The target was a CENP-V/GFA domain-containing protein from Halomonas.

Target sequence: MSNGPYGQLACDCGAVTLLVCGGSLGNGRDAEGEPVSLWPQEAIQLGQGADELEVVPDARGLAAWQCRRCGERLLHIDDEAGMVVLAGSSEEGDEAGLALTTAQQRRLAELGYRVADGA

Starting nanobody (VHH), numbered sequentially along the chain: EVQLVESGGGLVKPGGSLRLSCAASGFTSGISSMAWFRQAPGKEREFVSAIGEDGRTYYADSVKGRFTISRDNAKNSLYLQMNSLRAEDTAVYYCAAYGVTERGMLRTYWGQGTLVTVSS

The predicted pose of the binder on its target:
Amino acid sequence: MSNGPYGQLACDCGAVTLLVCGGSLGNGRDAEGEPVSLWPQEAIQLGQGADELEVVPDARGLAAWQCRRCGERLLHIDDEAGMVVLAGSSEEGDEAGLALTTAQQRRLAELGYRVADGA
Amino acid sequence: EVQLVESGGGLVKPGGSLRLSCAASGFTSGISSMAWFRQAPGKEREFVSAIGEDGRTYYADSVKGRFTISRDNAKNSLYLQMNSLRAEDTAVYYCAAYGVTERGMLRTYWGQGTLVTVSS
Repeated sequence: MSNGPYGQLACDCGAVTLLVCGGSLGNGRDAEGEPVSLWPQEAIQLGQGADELEVVPDARGLAAWQCRRCGERLLHIDDEAGMVVLAGSSEEGDEAGLALTTAQQRRLAELGYRVADGA
Repeated sequence: EVQLVESGGGLVKPGGSLRLSCAASGFTSGISSMAWFRQAPGKEREFVSAIGEDGRTYYADSVKGRFTISRDNAKNSLYLQMNSLRAEDTAVYYCAAYGVTERGMLRTYWGQGTLVTVSS
């Protein structure tokens, strides 16, 4: 996702925006090696574009939220761990280091994510 | 309170058919997509099929041509028609719904699951 106004992220076409309402838990990479950032579920809220969201399986069969207009993969929600995994790394995540519990780290590993070396 | 209740599971012989239902209630905002997942004993939950609000469908390769997902928006119900069932389809099947709360939180809602057993 590309950066918009301070504390806001937008998909490539601008139809979906997310609001950053909390602190990052760190950065990582997905199973394909693409960068992701890690957040508490409550820290990421929908701004605009609820009617433009769709949920599709990713390459691993996990549910991914994406913009139906431009097709950009936006995020994965893991309700069990209370986390959102956003597409793209964040500067806040680099500064925060690894703020994940052991259980969250284990859960991310089970889902195929690799967490940044931020101990 | 959001609730998803699955039904229609049971014991069926290989080659048989079964239809699963999921009734959704308690949504104050629109439901974006709904999906079926399954989990066999000792395995991770895996995607089966999804259907969007606009009716677009998605299927795992392992079920394409055998399973058909459908949705009745008037009843807020999700269905999975499963044909040509195989032993490897044995699992607990979960209904999922994807929505946005009034405060803008993105949520996945899960049902309790319904067991499908395919056995000779």

Both the structures and the effects of each mutation were inferred from computational predictions rather than measured.

## Trial 1: Tyr98Val and Gly99Ser

The binder mutations Tyr98Val and Gly99Ser, both in CDR3, scored far below the starting design, which remained the incumbent. Tyr98 had rested on a hydrophobic patch formed by target Val55, Ala63 and Trp65, while Gly99 only grazed that tryptophan. The variant could not be placed reliably on the target. Valine was probably too short to replace the ring, although the serine may also have contributed.

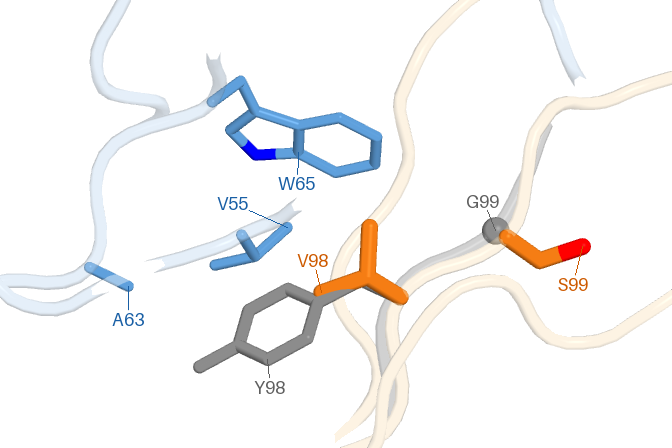
Tyr98Val and Gly99Ser laid onto the incumbent's pose, with old side chains in gray, new ones in orange, and target Val55, Ala63 and Trp65 in blue. These views use one predicted model apiece and draw its polar contacts as dashes; the discussion ignores those that don't recur across predictions.

## Trial 2: Tyr98Trp and Arg103Thr

Combining Tyr98Trp with Arg103Thr in CDR3 left predicted affinity essentially unchanged, and neither was retained. Tryptophan covered the same target residues as tyrosine, Val55, Ala63 and Trp65, suggesting that another large aromatic ring could serve there. At binder position 103, threonine made only marginal contact with target Gln45, as arginine had.

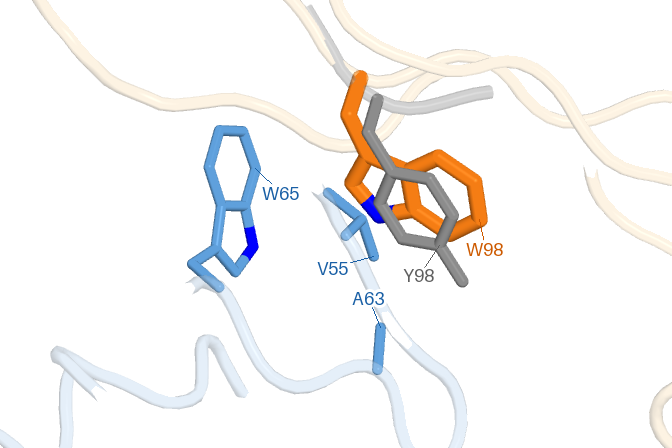
Tyr98Trp beside target Val55, Ala63 and Trp65.

## Trial 3: Tyr98Gly

With Tyr98Gly alone, the modelled interaction became far weaker. Glycine removed the entire side chain that had covered target Val55, Ala63 and Trp65, and no dependable binding geometry emerged. This single mutation exposed the importance of position 98, most likely as a source of hydrophobic packing.

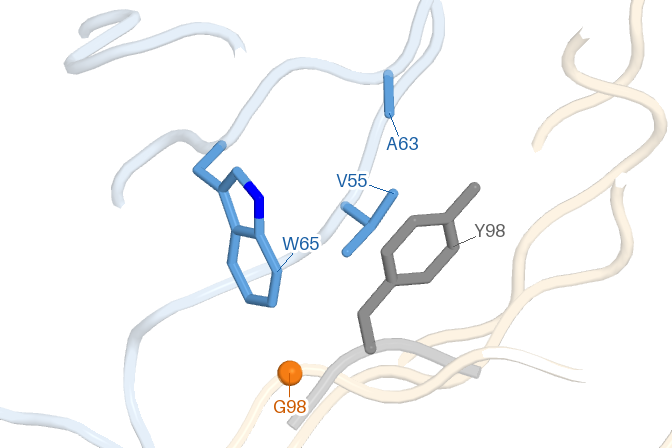
Tyr98Gly beside target Val55, Ala63 and Trp65.

## Trial 4: Leu106Trp

The CDR3 variant Leu106Trp was predicted to bind far worse than the incumbent. Leu106 had nestled against target Trp65, Leu75 and Ile77, with its backbone hydrogen-bonded to target Gln41. Tryptophan is also hydrophobic, but its rigid rings may have been too bulky for this space. The variant's placement was too uncertain to confirm a clash.

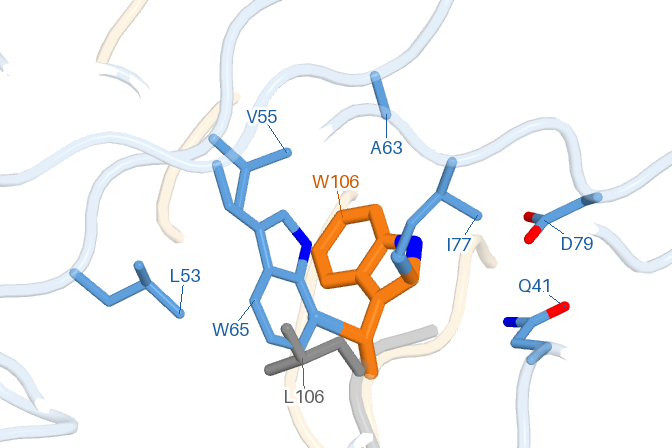
Leu106Trp among target residues including Gln41, Trp65 and Ile77.

## Trial 5: Tyr98Asn

Tyr98Asn caused a large decrease in predicted affinity. A short polar amide replaced the ring that had lain against target Val55, Ala63 and Trp65, and the complex became poorly defined. As with glycine, the likely cause was the loss of a broad surface able to bury this nonpolar patch.

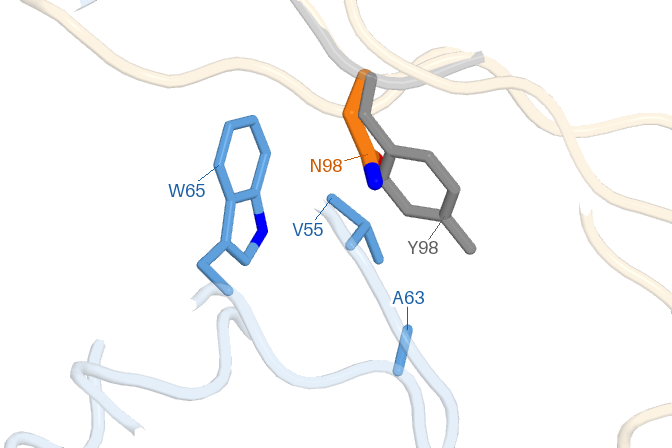
Tyr98Asn superimposed on the incumbent's pose, with target Val55, Ala63 and Trp65.

## Trial 6: Leu106Lys

Leu106Lys scored far below the incumbent. No trustworthy arrangement was obtained, but in the original one lysine would have brought a charge into leucine's place against target Trp65, Leu75 and Ile77. Burying an unpaired charge is costly. Together with the tryptophan result, this suggested a need for both nonpolar character and moderate size.

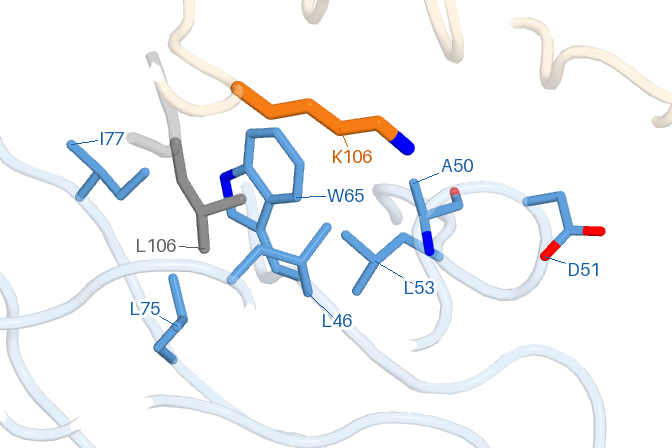
Leu106Lys laid onto the incumbent's pose, among target residues including Trp65, Leu75 and Ile77.

## Trial 7: Tyr98Ile and Thr108Asn

When Tyr98Ile was paired with Thr108Asn in CDR3, the modelled interaction weakened greatly. Tyr98 had covered target Val55, Ala63 and Trp65, and Thr108 had hydrogen-bonded to target Asp79; the new contacts could not be assigned reliably. Branched isoleucine was plausibly a poor substitute for a flat ring, but the two effects could not be separated.

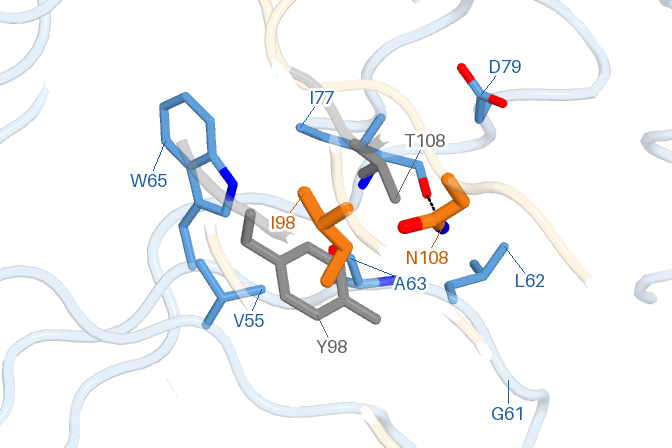
Tyr98Ile and Thr108Asn with target residues including Val55, Ala63, Trp65 and Asp79.

## Trial 8: Ser32Trp and Thr108His

A variant carrying Ser32Trp in CDR1 and Thr108His in CDR3 was predicted to bind far worse, so the starting design remained the incumbent. Ser32 had hydrogen-bonded to the backbone of target Leu53, and Thr108 to target Asp79. Replacing small hydroxyl-bearing side chains with rings may have crowded either site, but the modelled complex was too uncertain to show this.

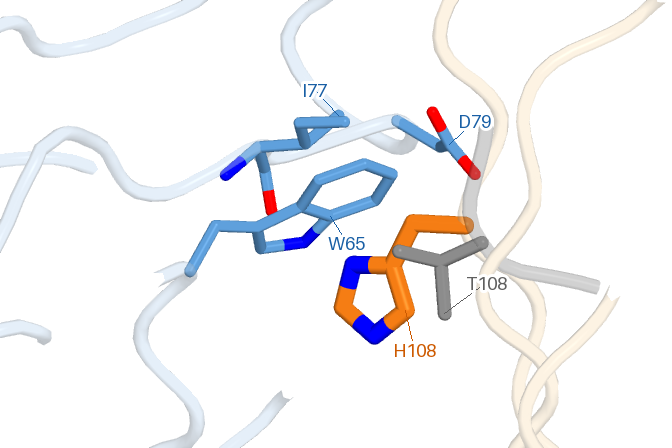
Thr108His near target Trp65, Ile77 and Asp79.

## Trial 9: Glu53Asp and Arg103Ser

Glu53Asp in CDR2 and Arg103Ser in CDR3 together increased predicted affinity, and both were carried forward. Binder Glu53 had lacked a consistent partner, whereas the shorter aspartate formed a salt bridge with target Arg68. Position 103 still only brushed target Gln45, and binder Met105 gained packing against target Gln41. A better-placed carboxylate was a plausible explanation, although this trial did not isolate it.

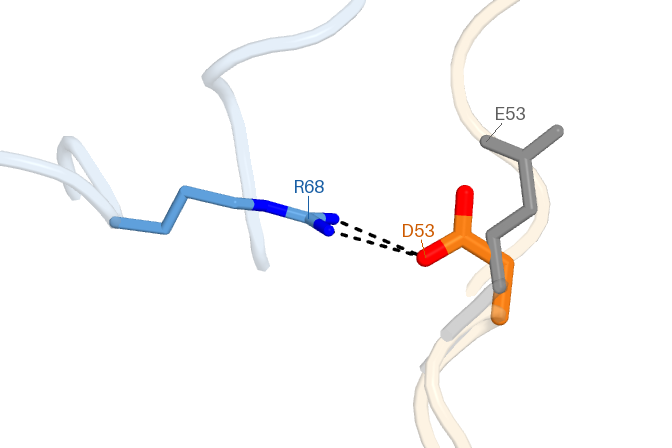
Glu53Asp with target Arg68.

## Trial 10: Ser33Leu

The CDR1 mutation Ser33Leu scored far above the incumbent and was adopted. Serine had packed against target Val55 alone, while leucine reached across Val55, Val56 and Pro57, probably burying more of this nonpolar strand. Binder Ser32 gained packing with target Val55 and a hydrogen bond to its backbone, and binder Ala50 met target Pro57.

These gains apparently outweighed losses in CDR3. Target Asp79 gave up a salt bridge with binder Arg107 and its hydrogen bond with Thr108, and binder Met105 no longer lay against target Gln41.

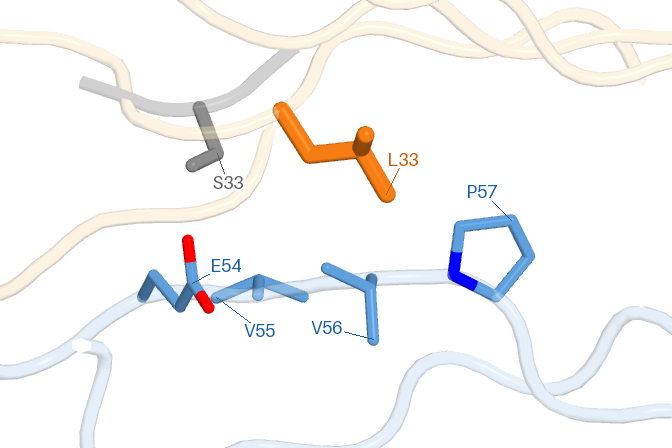
Ser33Leu alongside target Glu54, Val55, Val56 and Pro57.

## Trial 11: Thr108Lys

Thr108Lys decreased predicted affinity and was discarded. Threonine by now scarcely reached target Asp79, whereas lysine formed a salt bridge with it, and binder Trp110 added a hydrogen bond to the same residue. However, binder Leu33, Phe47 and Ala50 lost their packing against target Val56, Gly61 and Pro57, respectively. The polar gains seemed not to repay that loss.

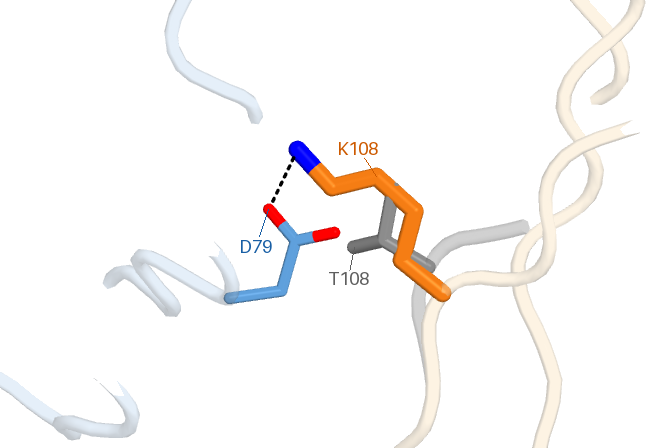
Thr108Lys with target Asp79.

## Trial 12: Asp53Ser

The modelled interaction became weaker with Asp53Ser, and aspartate was kept. Neutral serine lost the salt bridge to target Arg68 and found no stable partner, although binder Thr108 regained its hydrogen bond to target Asp79. Since glutamate had also failed to engage the arginine, both charge and length appeared to matter here.

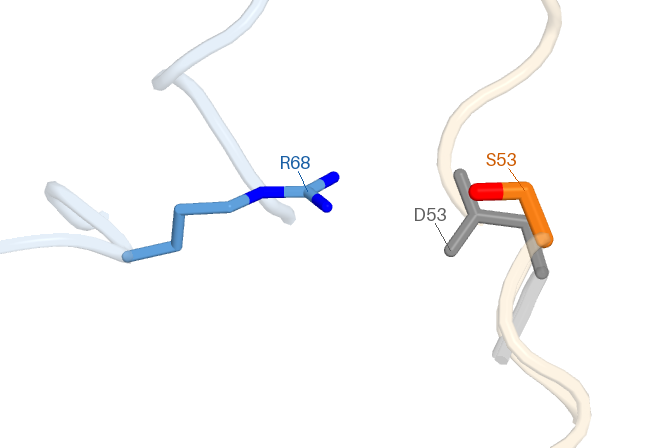
Asp53Ser with target Arg68.

## Trial 13: Gly104Ile

Gly104Ile, in CDR3, scored far below the incumbent. The main-chain hydrogen bond with target Leu46 survived, binder Ala50 lost contact with target Pro57, and binder Arg45 gained a salt bridge with target Glu80. These changes did not readily explain so large a decline. The loop may have depended on a backbone conformation accessible to glycine but unfavorable for isoleucine.

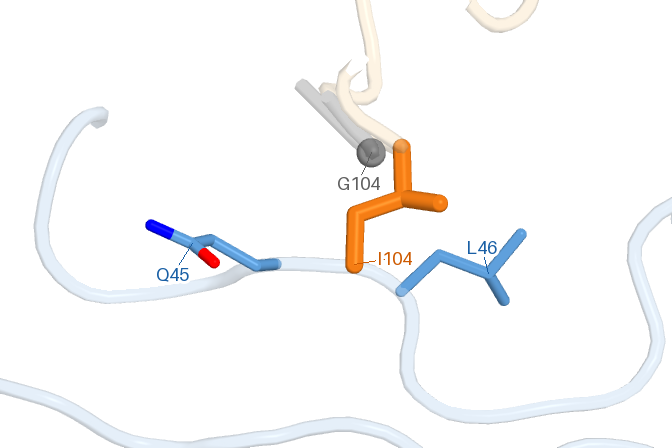
Gly104Ile next to target Gln45 and Leu46.

## Trial 14: Gly99Val

Predicted affinity fell sharply with Gly99Val. Glycine had lightly touched target Trp65, valine made no persistent target contact, and binder Ser32 lost its hydrogen bond to the backbone of target Val55. With so little direct contact at stake, the effect was probably indirect, perhaps a distortion of CDR3 beside Tyr98.

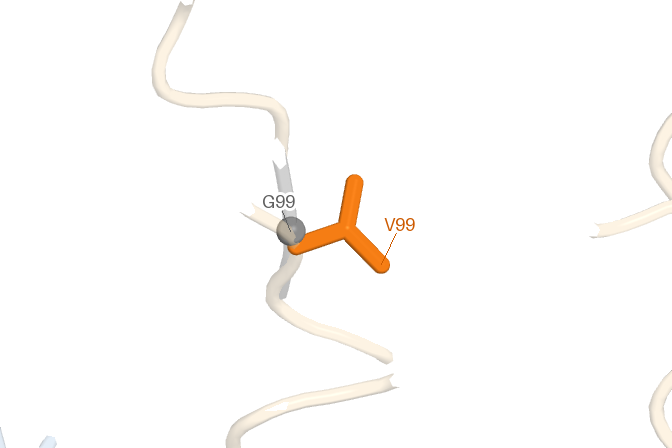
Gly99Val with the old binder laid onto the new pose and no target residue near enough to be drawn.

## Trial 15: Tyr58Ile and Tyr98Leu

Tyr58Ile in CDR2 and Tyr98Leu in CDR3 jointly made the modelled interaction far weaker. Tyr58 had lain against target Val56 and Pro57, and Tyr98 against target Val55 and Ala63; the variant had no well-defined placement. Both replacements were hydrophobic, which suggested that ring size and shape mattered, although the loss could not be assigned to either one.

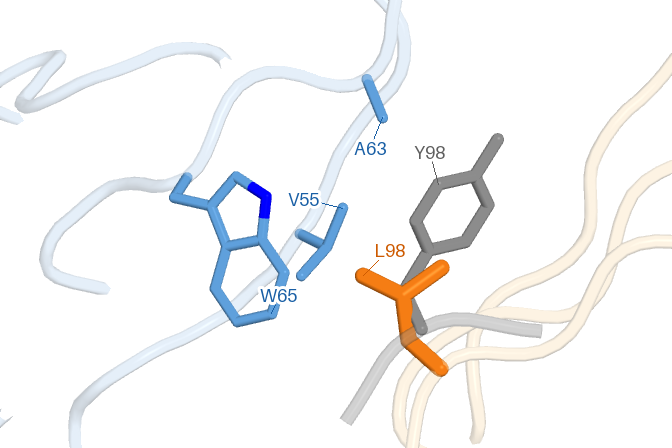
Tyr98Leu superimposed on the incumbent's pose, with target Val55, Ala63 and Trp65.

## Trial 16: Ser32Lys

The Ser32Lys variant was predicted to bind better and became the incumbent. Serine had touched target Val55 and hydrogen-bonded to its backbone. Lysine instead bonded to the backbone of target Ala50 and Leu53 while packing along Leu53 and Val55. Its long hydrocarbon stem and terminal amine probably suited this combination of nonpolar side chains and backbone carbonyls, despite the nearby positive charge of target Arg68. A potentially repulsive approach between binder Glu44 and target Glu110 also disappeared.

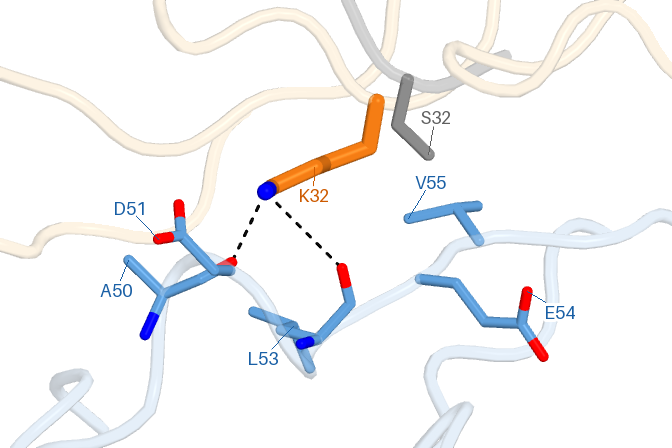
Ser32Lys with target Ala50, Asp51, Leu53, Glu54 and Val55.

## Trial 17: Lys32Asp and Gly99Asp

Lys32Asp and Gly99Asp together scored far below the incumbent and were rejected. Asp32 retained only the contact with target Val55, consistent with a short carboxylate being unable to donate lysine's hydrogen bonds. Asp99 lost glycine's faint contact with target Trp65. Binder Asp53 and Met105 disengaged from target Arg68 and Glu42, respectively, while binder Phe37 met target Gly61 and binder Arg56 formed a salt bridge with target Glu54. Given the earlier sensitivity of Gly99, either mutation could have been responsible.

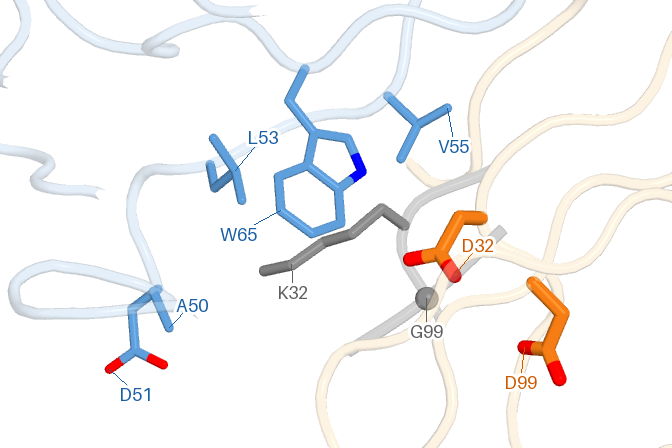
Lys32Asp and Gly99Asp with target Ala50, Asp51, Leu53, Val55 and Trp65.

## The resulting design and the target's preferences

The best design carried Ser32Lys, Ser33Leu, Glu53Asp and Arg103Ser. It was predicted to bind far better than the starting nanobody, and its interface was modelled with confidence.

Final sequence: EVQLVESGGGLVKPGGSLRLSCAASGFTSGIKLMAWFRQAPGKEREFVSAIGDDGRTYYADSVKGRFTISRDNAKNSLYLQMNSLRAEDTAVYYCAAYGVTESGMLRTYWGQGTLVTVSS

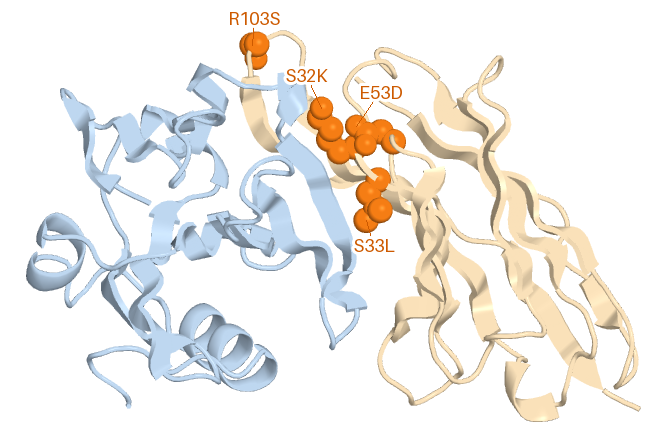
The whole final complex, with the target in pale blue, the binder in pale orange, and side chains that differ from the start as orange spheres.

The predictions favored a binder that covered the target's nonpolar strand surfaces closely. This meant a large aromatic residue at binder position 98 against target Val55 and Ala63, and a medium-sized hydrophobe, leucine, at 106 against target Trp65, Leu75 and Ile77. Binder Leu33, accompanied by Tyr58 and Phe47, covered the target stretch from Val55 to Pro57. The favored polar contacts came from lysine at 32, reaching the backbone of target Ala50 and Leu53, and aspartate at 53, paired with target Arg68. Glycine was preferred at binder positions 99 and 104, the latter bonding to the main chain of target Leu46, whereas 103 appeared tolerant.

The predictions disfavored removing the ring at binder position 98, adding bulk or charge at 106, and placing branched side chains at the two CDR3 glycines. They also weighed against gaining a salt bridge to target Asp79 at the expense of packing around target Val56 and Pro57.